Engineer: The target is an autoinducer binding domain: MNILDSVNYQLVSPKNFSAEQKQFVNKFKETTCLISSQADMILGAKDIHSRHFISTDAYAKLVALPNGYEITDRFDRDMPCEGTAQFADCFIEEDNALLNSGDLHQKKSTLNVHEYSGGIQALVFNKHILKHLPSQSILGTVYSAHEIEITNFFKLMPNYIEEFGIGCSIENVTGTLSVGDKLLTDYEHEVCFLIMMNWDFKQIANFMNKHRPKPRLRVADTIHKCKNRICYKLGLFD

The starting minibinder is: SDEEEDERDEREQEALTDLGESIFDAYSEARERGELDREQRRLFVALFQFIIRLTARILRRRKRRRRRR

Predicted structure:
Amino acid sequence: MNILDSVNYQLVSPKNFSAEQKQFVNKFKETTCLISSQADMILGAKDIHSRHFISTDAYAKLVALPNGYEITDRFDRDMPCEGTAQFADCFIEEDNALLNSGDLHQKKSTLNVHEYSGGIQALVFNKHILKHLPSQSILGTVYSAHEIEITNFFKLMPNYIEEFGIGCSIENVTGTLSVGDKLLTDYEHEVCFLIMMNWDFKQIANFMNKHRPKPRLRVADTIHKCKNRICYKLGLFD
Amino acid sequence: SDEEEDERDEREQEALTDLGESIFDAYSEARERGELDREQRRLFVALFQFIIRLTARILRRRKRRRRRR
């Protein structure tokens, strides 16, 4: 009865690990290091607070660390790679949703596109619960990933989005572009995008009226004022 | 009609895909030349994420219409 087994599992913080649970985690670390020496696999684990236990060197290098041992005890916000660290709260939210799902066998897959240490990459992350069967305990999460070659990604983008879903950092985080402590709102970000694609302000207004309807319709001057606000926030002067 | 809406959504999806490819090509070329500063890299990432988010919204809208049929 797998469903009834899940009901009995407890979340256990590392400070409360039994000797058996510590040994299990150490074996996981040793296994991860062995895998890392044999293949460029992205694999690692976090505790129930989303603090990293260990990763392969391949993951550590994605977040600008020299090796997988350096990841130990870091949160996602503590990684040297700013392009991913800025989204740490989204990664933690994903971990918590998995840990609180009530299903030990649930797999969470997400498509992520970020500026990793080597540049902009598209990765599919898979997350699972790290469970210790003898003690009926949840010790954290396990993550793995594989790269989608970014040029091939855009050719098949709708298929990848439907198959894997998009990460919280893409779906929900707004105003993520930060310049001089100023954040663009989601609306400003979208307008900036359309301006960069050389849409005229009337076209943008019409699109935004359709995409983001509101009682008072936008006109070209509305977009012009938004552009000026964006330029001010980004520190761009004519 | 639902059919007209589906056709518009398909055109928008294709346009977003083509745009993503074009922007990535520009990013890659500038990166190879070492011509990207921090602000430009952040802008490119935001553009890619925006394209993906809009495509996901279109796909969800189309999925809801199919369920109503």

Analyst: All structures and binding effects here are computational predictions, with no experimental measurements behind them.

Engineer: What does V45K do, in the binder's second helix?

Analyst: It ranks far lower than the start. Valine sits against the target's H114, E115 and I120, whereas the lysine variant has no reliable modelled pose. A long, charged side chain probably fits this spot poorly, even with a glutamate nearby.

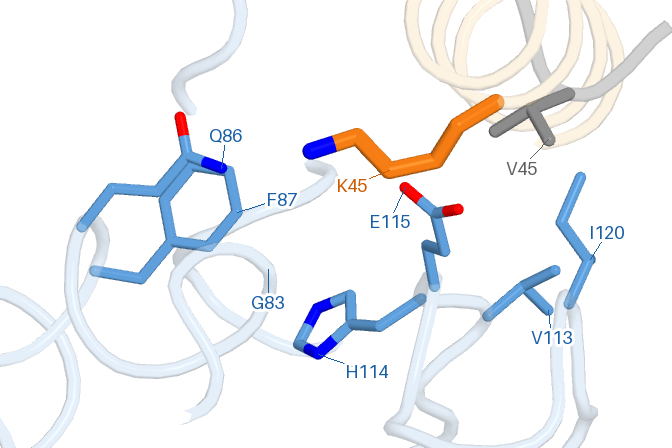
V45K near target H114, E115 and I120, with the old side chain gray, the new one orange and target residues blue. In every panel, a dashed line is a polar contact in that particular model; the text follows the consensus of the predictions, so the two can differ.

Engineer: And Q49E, one turn along?

Analyst: That is predicted to weaken binding. Glutamine hydrogen-bonds to target H114 and the backbone of V113, and touches I170. Glutamate keeps only the H114 bond, plausibly because it lacks the amide's hydrogen-bond donor.

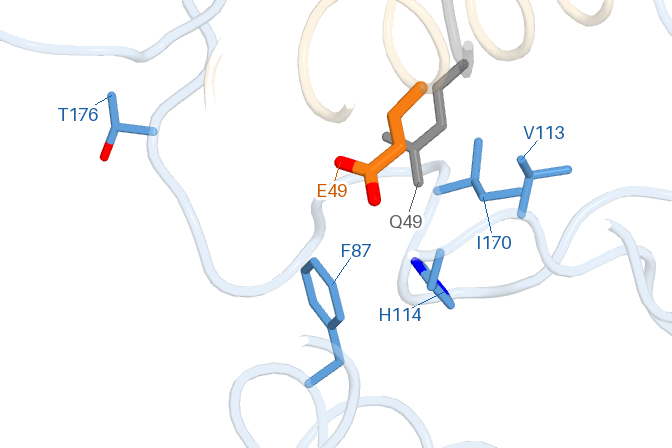
Q49E with target V113, H114 and I170.

Engineer: How does T55L fare?

Analyst: It ranks lower. Threonine nestles against target M157, P158 and I161, but leucine reaches only I161. The binder shifts, and its I51 leaves target M157, suggesting too little room for the larger side chain.

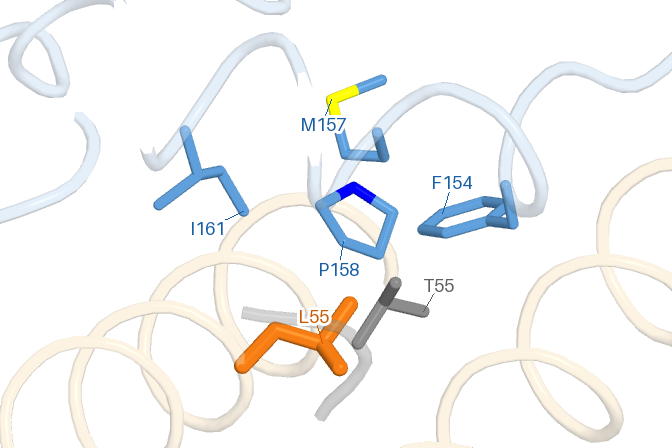
T55L with target M157, P158 and I161.

Engineer: What about its neighbor, with L54F?

Analyst: The ranking hardly moves. Neither leucine nor phenylalanine holds a consistent contact with the target, so the ring seems to have little to do.

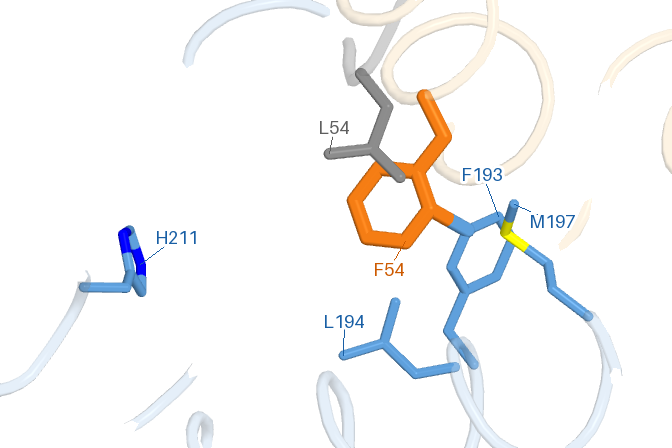
L54F with target F193, L194 and M197.

Engineer: What happens with L59Y?

Analyst: It is predicted to bind much more weakly. Leucine lies across P158, I161 and E162 on a target helix. Tyrosine retains only E162 and the pose changes, so its bulky, polar-tipped ring may not suit this largely nonpolar patch.

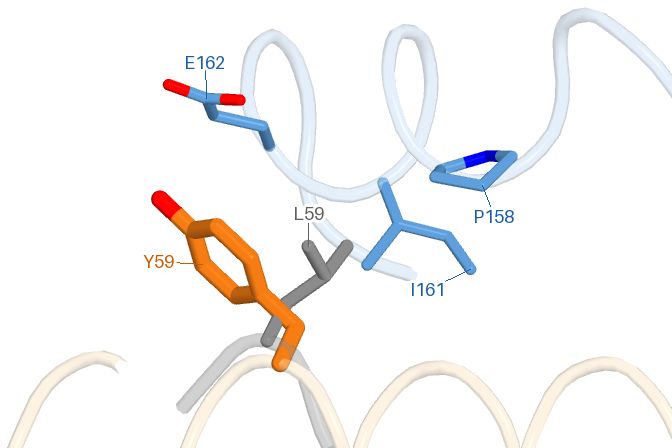
L59Y with target P158, I161 and E162.

Engineer: And L59F, without the hydroxyl?

Analyst: It also ranks lower, though less severely. Phenylalanine keeps leucine's partners, so the contacts don't explain the drop. Together, these steps suggest that an aliphatic shape fits better than a ring.

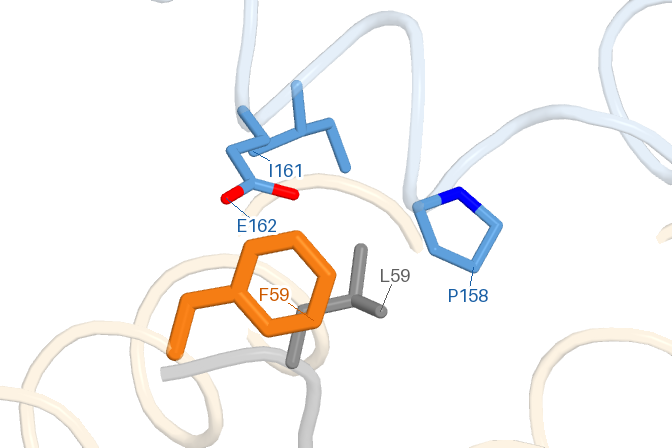
L59F with target P158, I161 and E162.

Engineer: Does L54Q change anything?

Analyst: Predicted binding stays about the same. Glutamine finds no lasting target partner either, so this position appears to tolerate both polar and nonpolar side chains.

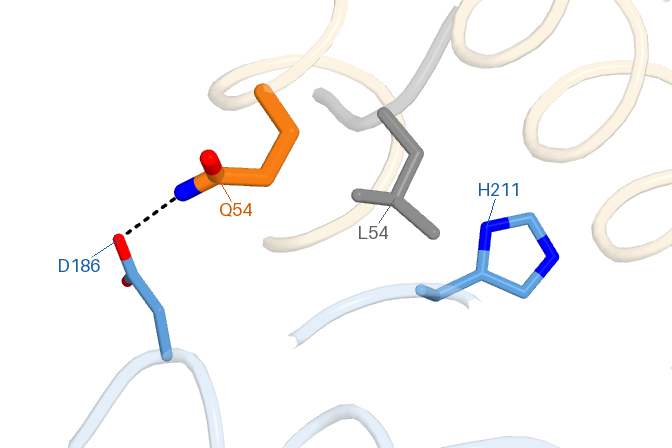
L54Q with target D186 and H211.

Engineer: In the binder's first helix, what does L16E do?

Analyst: It ranks much lower. Leucine only grazes target M157, and glutamate has no stable contact. The binder moves, with its I52 meeting M157 in place of I51. Charge near that nonpolar patch may be unsettling, but so faint an original contact hardly explains the size of the loss.

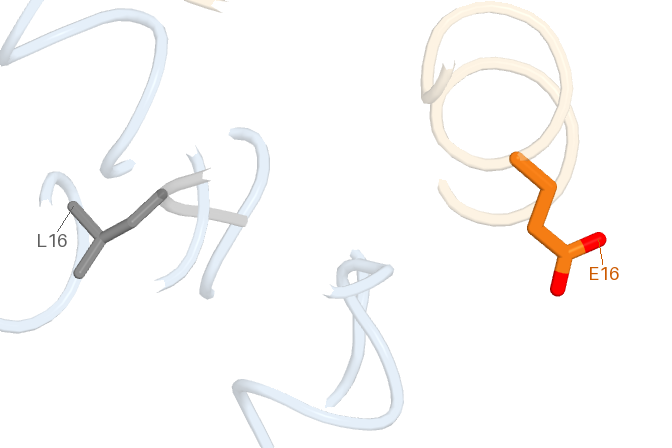
L16E, with the old binder laid onto the new pose and no target residue close enough to draw.

Engineer: How about I23M?

Analyst: It ranks level with the start. The side chain trades target M197 for M196, apparently exchanging one nonpolar contact for a comparable one.

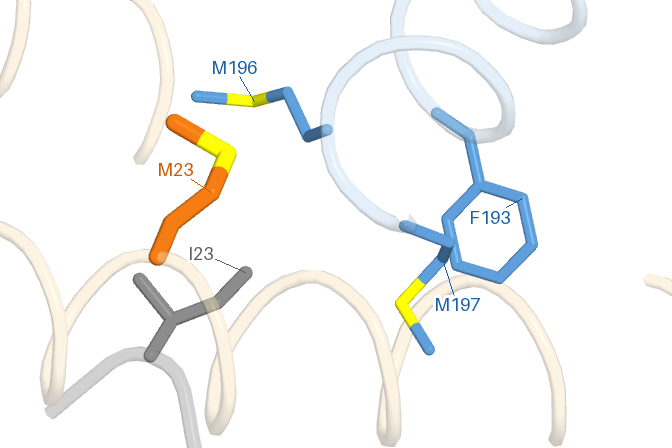
I23M with target F193, M196 and M197.

Engineer: What comes of the pair E12Q/Q49Y?

Analyst: It is predicted to weaken binding sharply, and the variant cannot be placed with confidence. Binder E12 has no regular target partner, while Q49 makes hydrogen bonds that a bulky tyrosine could disrupt. That makes Q49Y the likelier cause, though this step doesn't separate them.

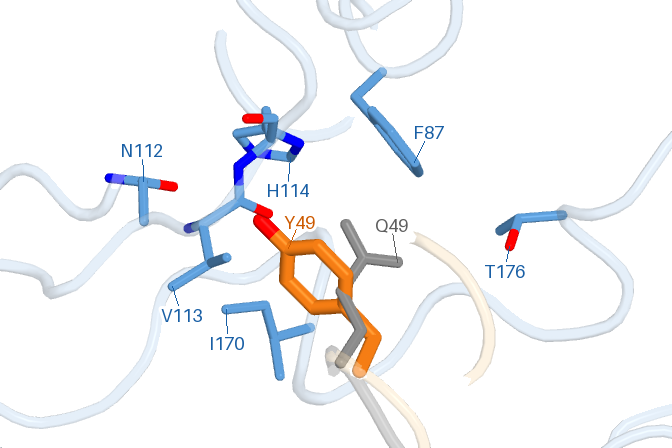
Q49Y near target V113, H114 and I170, with the variant laid onto the earlier design's pose.

Engineer: And F44N?

Analyst: It ranks far lower, again without a dependable pose. Phenylalanine only brushes target I120, which says little about why. Its nonpolar bulk may support the binder's own helices, a role asparagine would fill poorly.

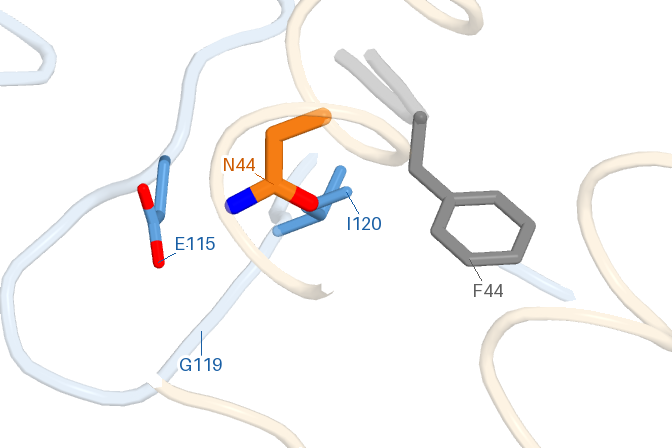
F44N near target E115, G119 and I120, with the variant laid onto the earlier design's pose.

Engineer: What does R31Y/R57E do?

Analyst: The pair is predicted to bind more tightly and replaces the start as the current lead. Tyrosine skims the target's G118 and G119 loop as arginine did, and position 57 has no consistent contact before or after. Elsewhere, binder Q49 and F50 gain target V173, and F50 also reaches T174. The benefit may be indirect, and neither mutation can be credited alone.

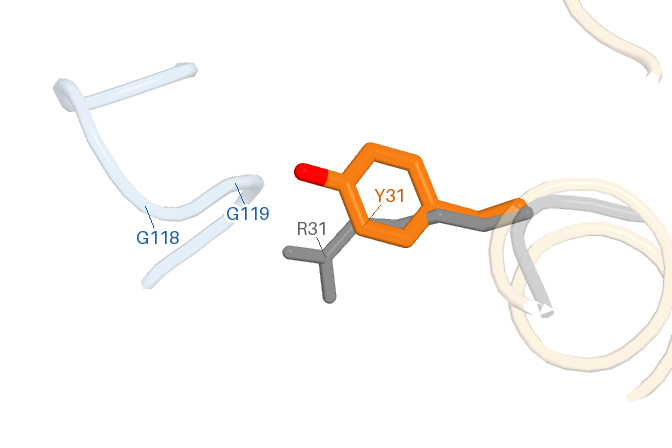
R31Y near target G118 and G119, with the old binder laid onto the new pose.

Engineer: On that background, what about S22R/F44Y?

Analyst: It ranks about even, so the current lead stays. Arginine lightly meets target W199, where serine had no steady partner, and the pose shifts. Tyrosine keeps phenylalanine's faint touch on target I120, consistent with ring bulk mattering at position 44.

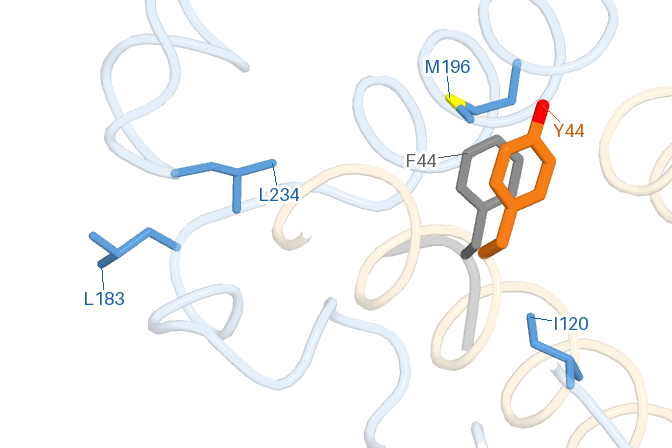
F44Y with target I120, M196 and L234.

Engineer: How does F48L compare?

Analyst: It ranks higher and joins R31Y/R57E in the current lead. Leucine keeps phenylalanine's contacts with target I120 and F154, while binder F24 gains I120 and binder I52 gains F154. Some contacts go, including binder Y27's hydrogen bond to the target I120 backbone. The smaller side chain may let its neighbors close in around this hydrophobic patch.

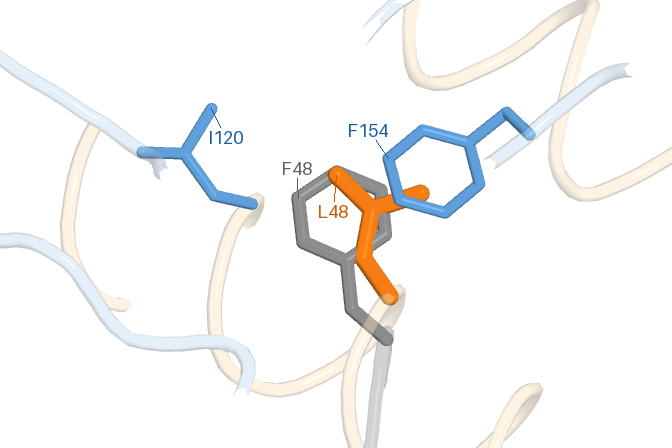
F48L with target I120 and F154.

Engineer: What is the effect of G20Y?

Analyst: The variant is predicted to bind far more weakly. Glycine just reaches target F154, while tyrosine presses against F153, F154 and M157. However, the pose shifts, and binder F24, L48 and I51 lose target T151, F154 and M157, respectively. The ring seems to wedge existing packing apart.

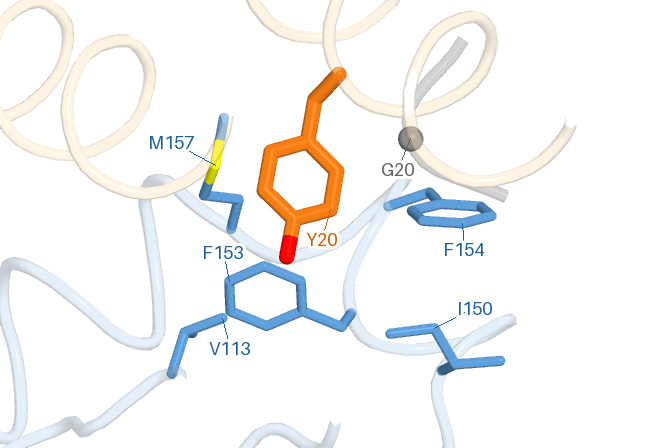
G20Y with target F153, F154 and M157.

Engineer: And F50E/I52V?

Analyst: That ranks below the current lead. Glutamate keeps phenylalanine's contacts with target V173 and H189 and adds F193, but brings charge to nonpolar neighbors. Valine, shorter than isoleucine, loses target V113 and F154. Either mutation could be responsible.

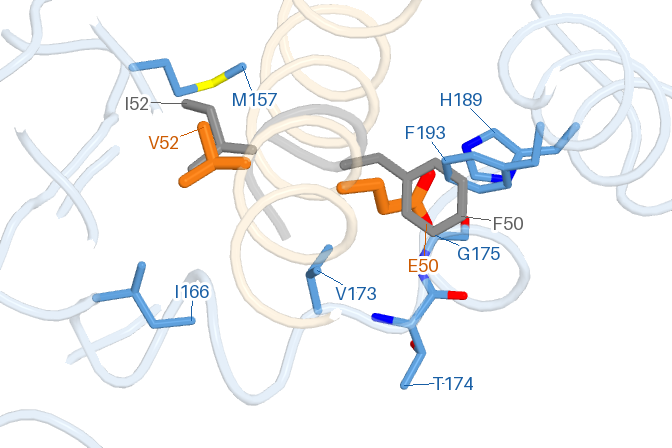
F50E/I52V with target M157, V173, H189 and F193.

Engineer: What about F50Y/L59I?

Analyst: Predicted binding is essentially unchanged, and the pair is not kept. Tyrosine holds target V173 and H189 and adds T174, while isoleucine holds target P158 and I161 and adds E162. Both preserve the side chain's character, which may explain the tolerance.

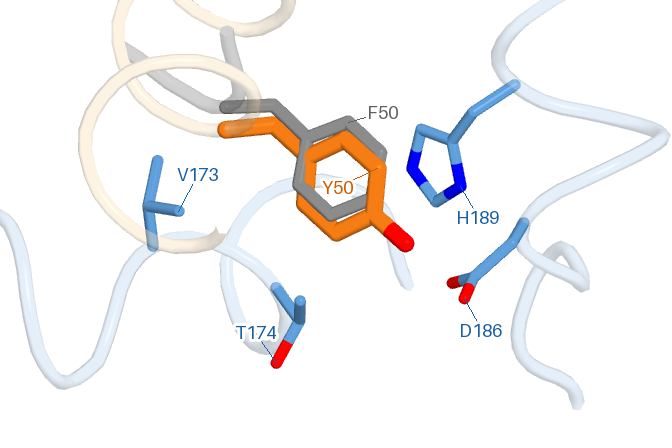
F50Y with target V173, T174 and H189.

Engineer: What does S22R do by itself?

Analyst: It ranks alongside the current lead, which stays. Unlike serine, arginine rests against target H211 and hydrogen-bonds to it, with a shift in pose. The new bond brings no evident predicted gain.

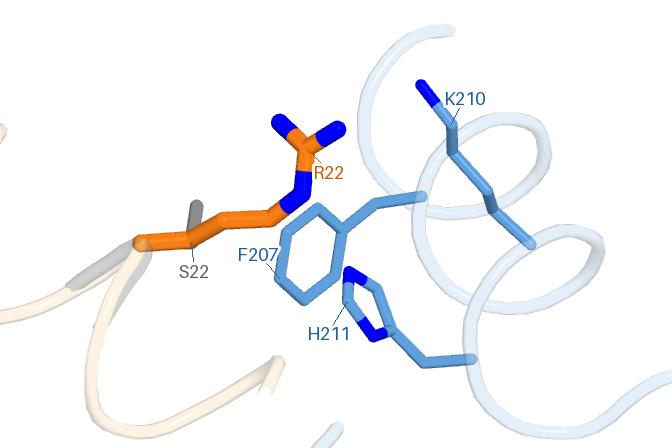
S22R near target F207, K210 and H211, with the old binder laid onto the new pose.

Engineer: Which design comes out best overall?

Analyst: The one carrying R31Y/F48L/R57E, which ranks far above the start and has a confidently predicted interface: SDEEEDERDEREQEALTDLGESIFDAYSEAYERGELDREQRRLFVALLQFIIRLTAEILRRRKRRRRRR

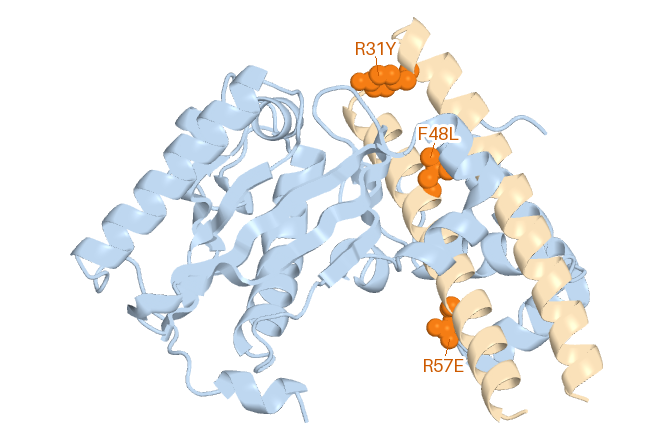
The final complex, with the target pale blue, the binder pale orange and side chains that differ from the start as orange spheres.

Engineer: So what does this target want from a binder?

Analyst: The predictions favor a closely fitted nonpolar core. Binder F24, L48, I51 and I52 cover a target surface that includes I120, F154 and M157, with leucine preferred to phenylalanine at 48. Binder T55 and an aliphatic residue at 59 continue along target P158 and I161, while a ring at 50 meets target V173 and H189.

They also favor glutamine at binder position 49, bonding to the target's V113 backbone, along with valine at 45, leucine at 16, an aromatic at 44 and the Y31/E57 pair. Binder R38, R41, R60 and R66 form modelled salt bridges with target E82, E115, E171 and E162, respectively, though no step tests them. Binder positions 22, 23 and 54 appear forgiving.

The predictions disfavor extra bulk at binder positions 20 and 55, rings at 59, a small polar residue at 44, and the charges tried at 16, 45 and 49. A new contact is worth little if it displaces the packing around it.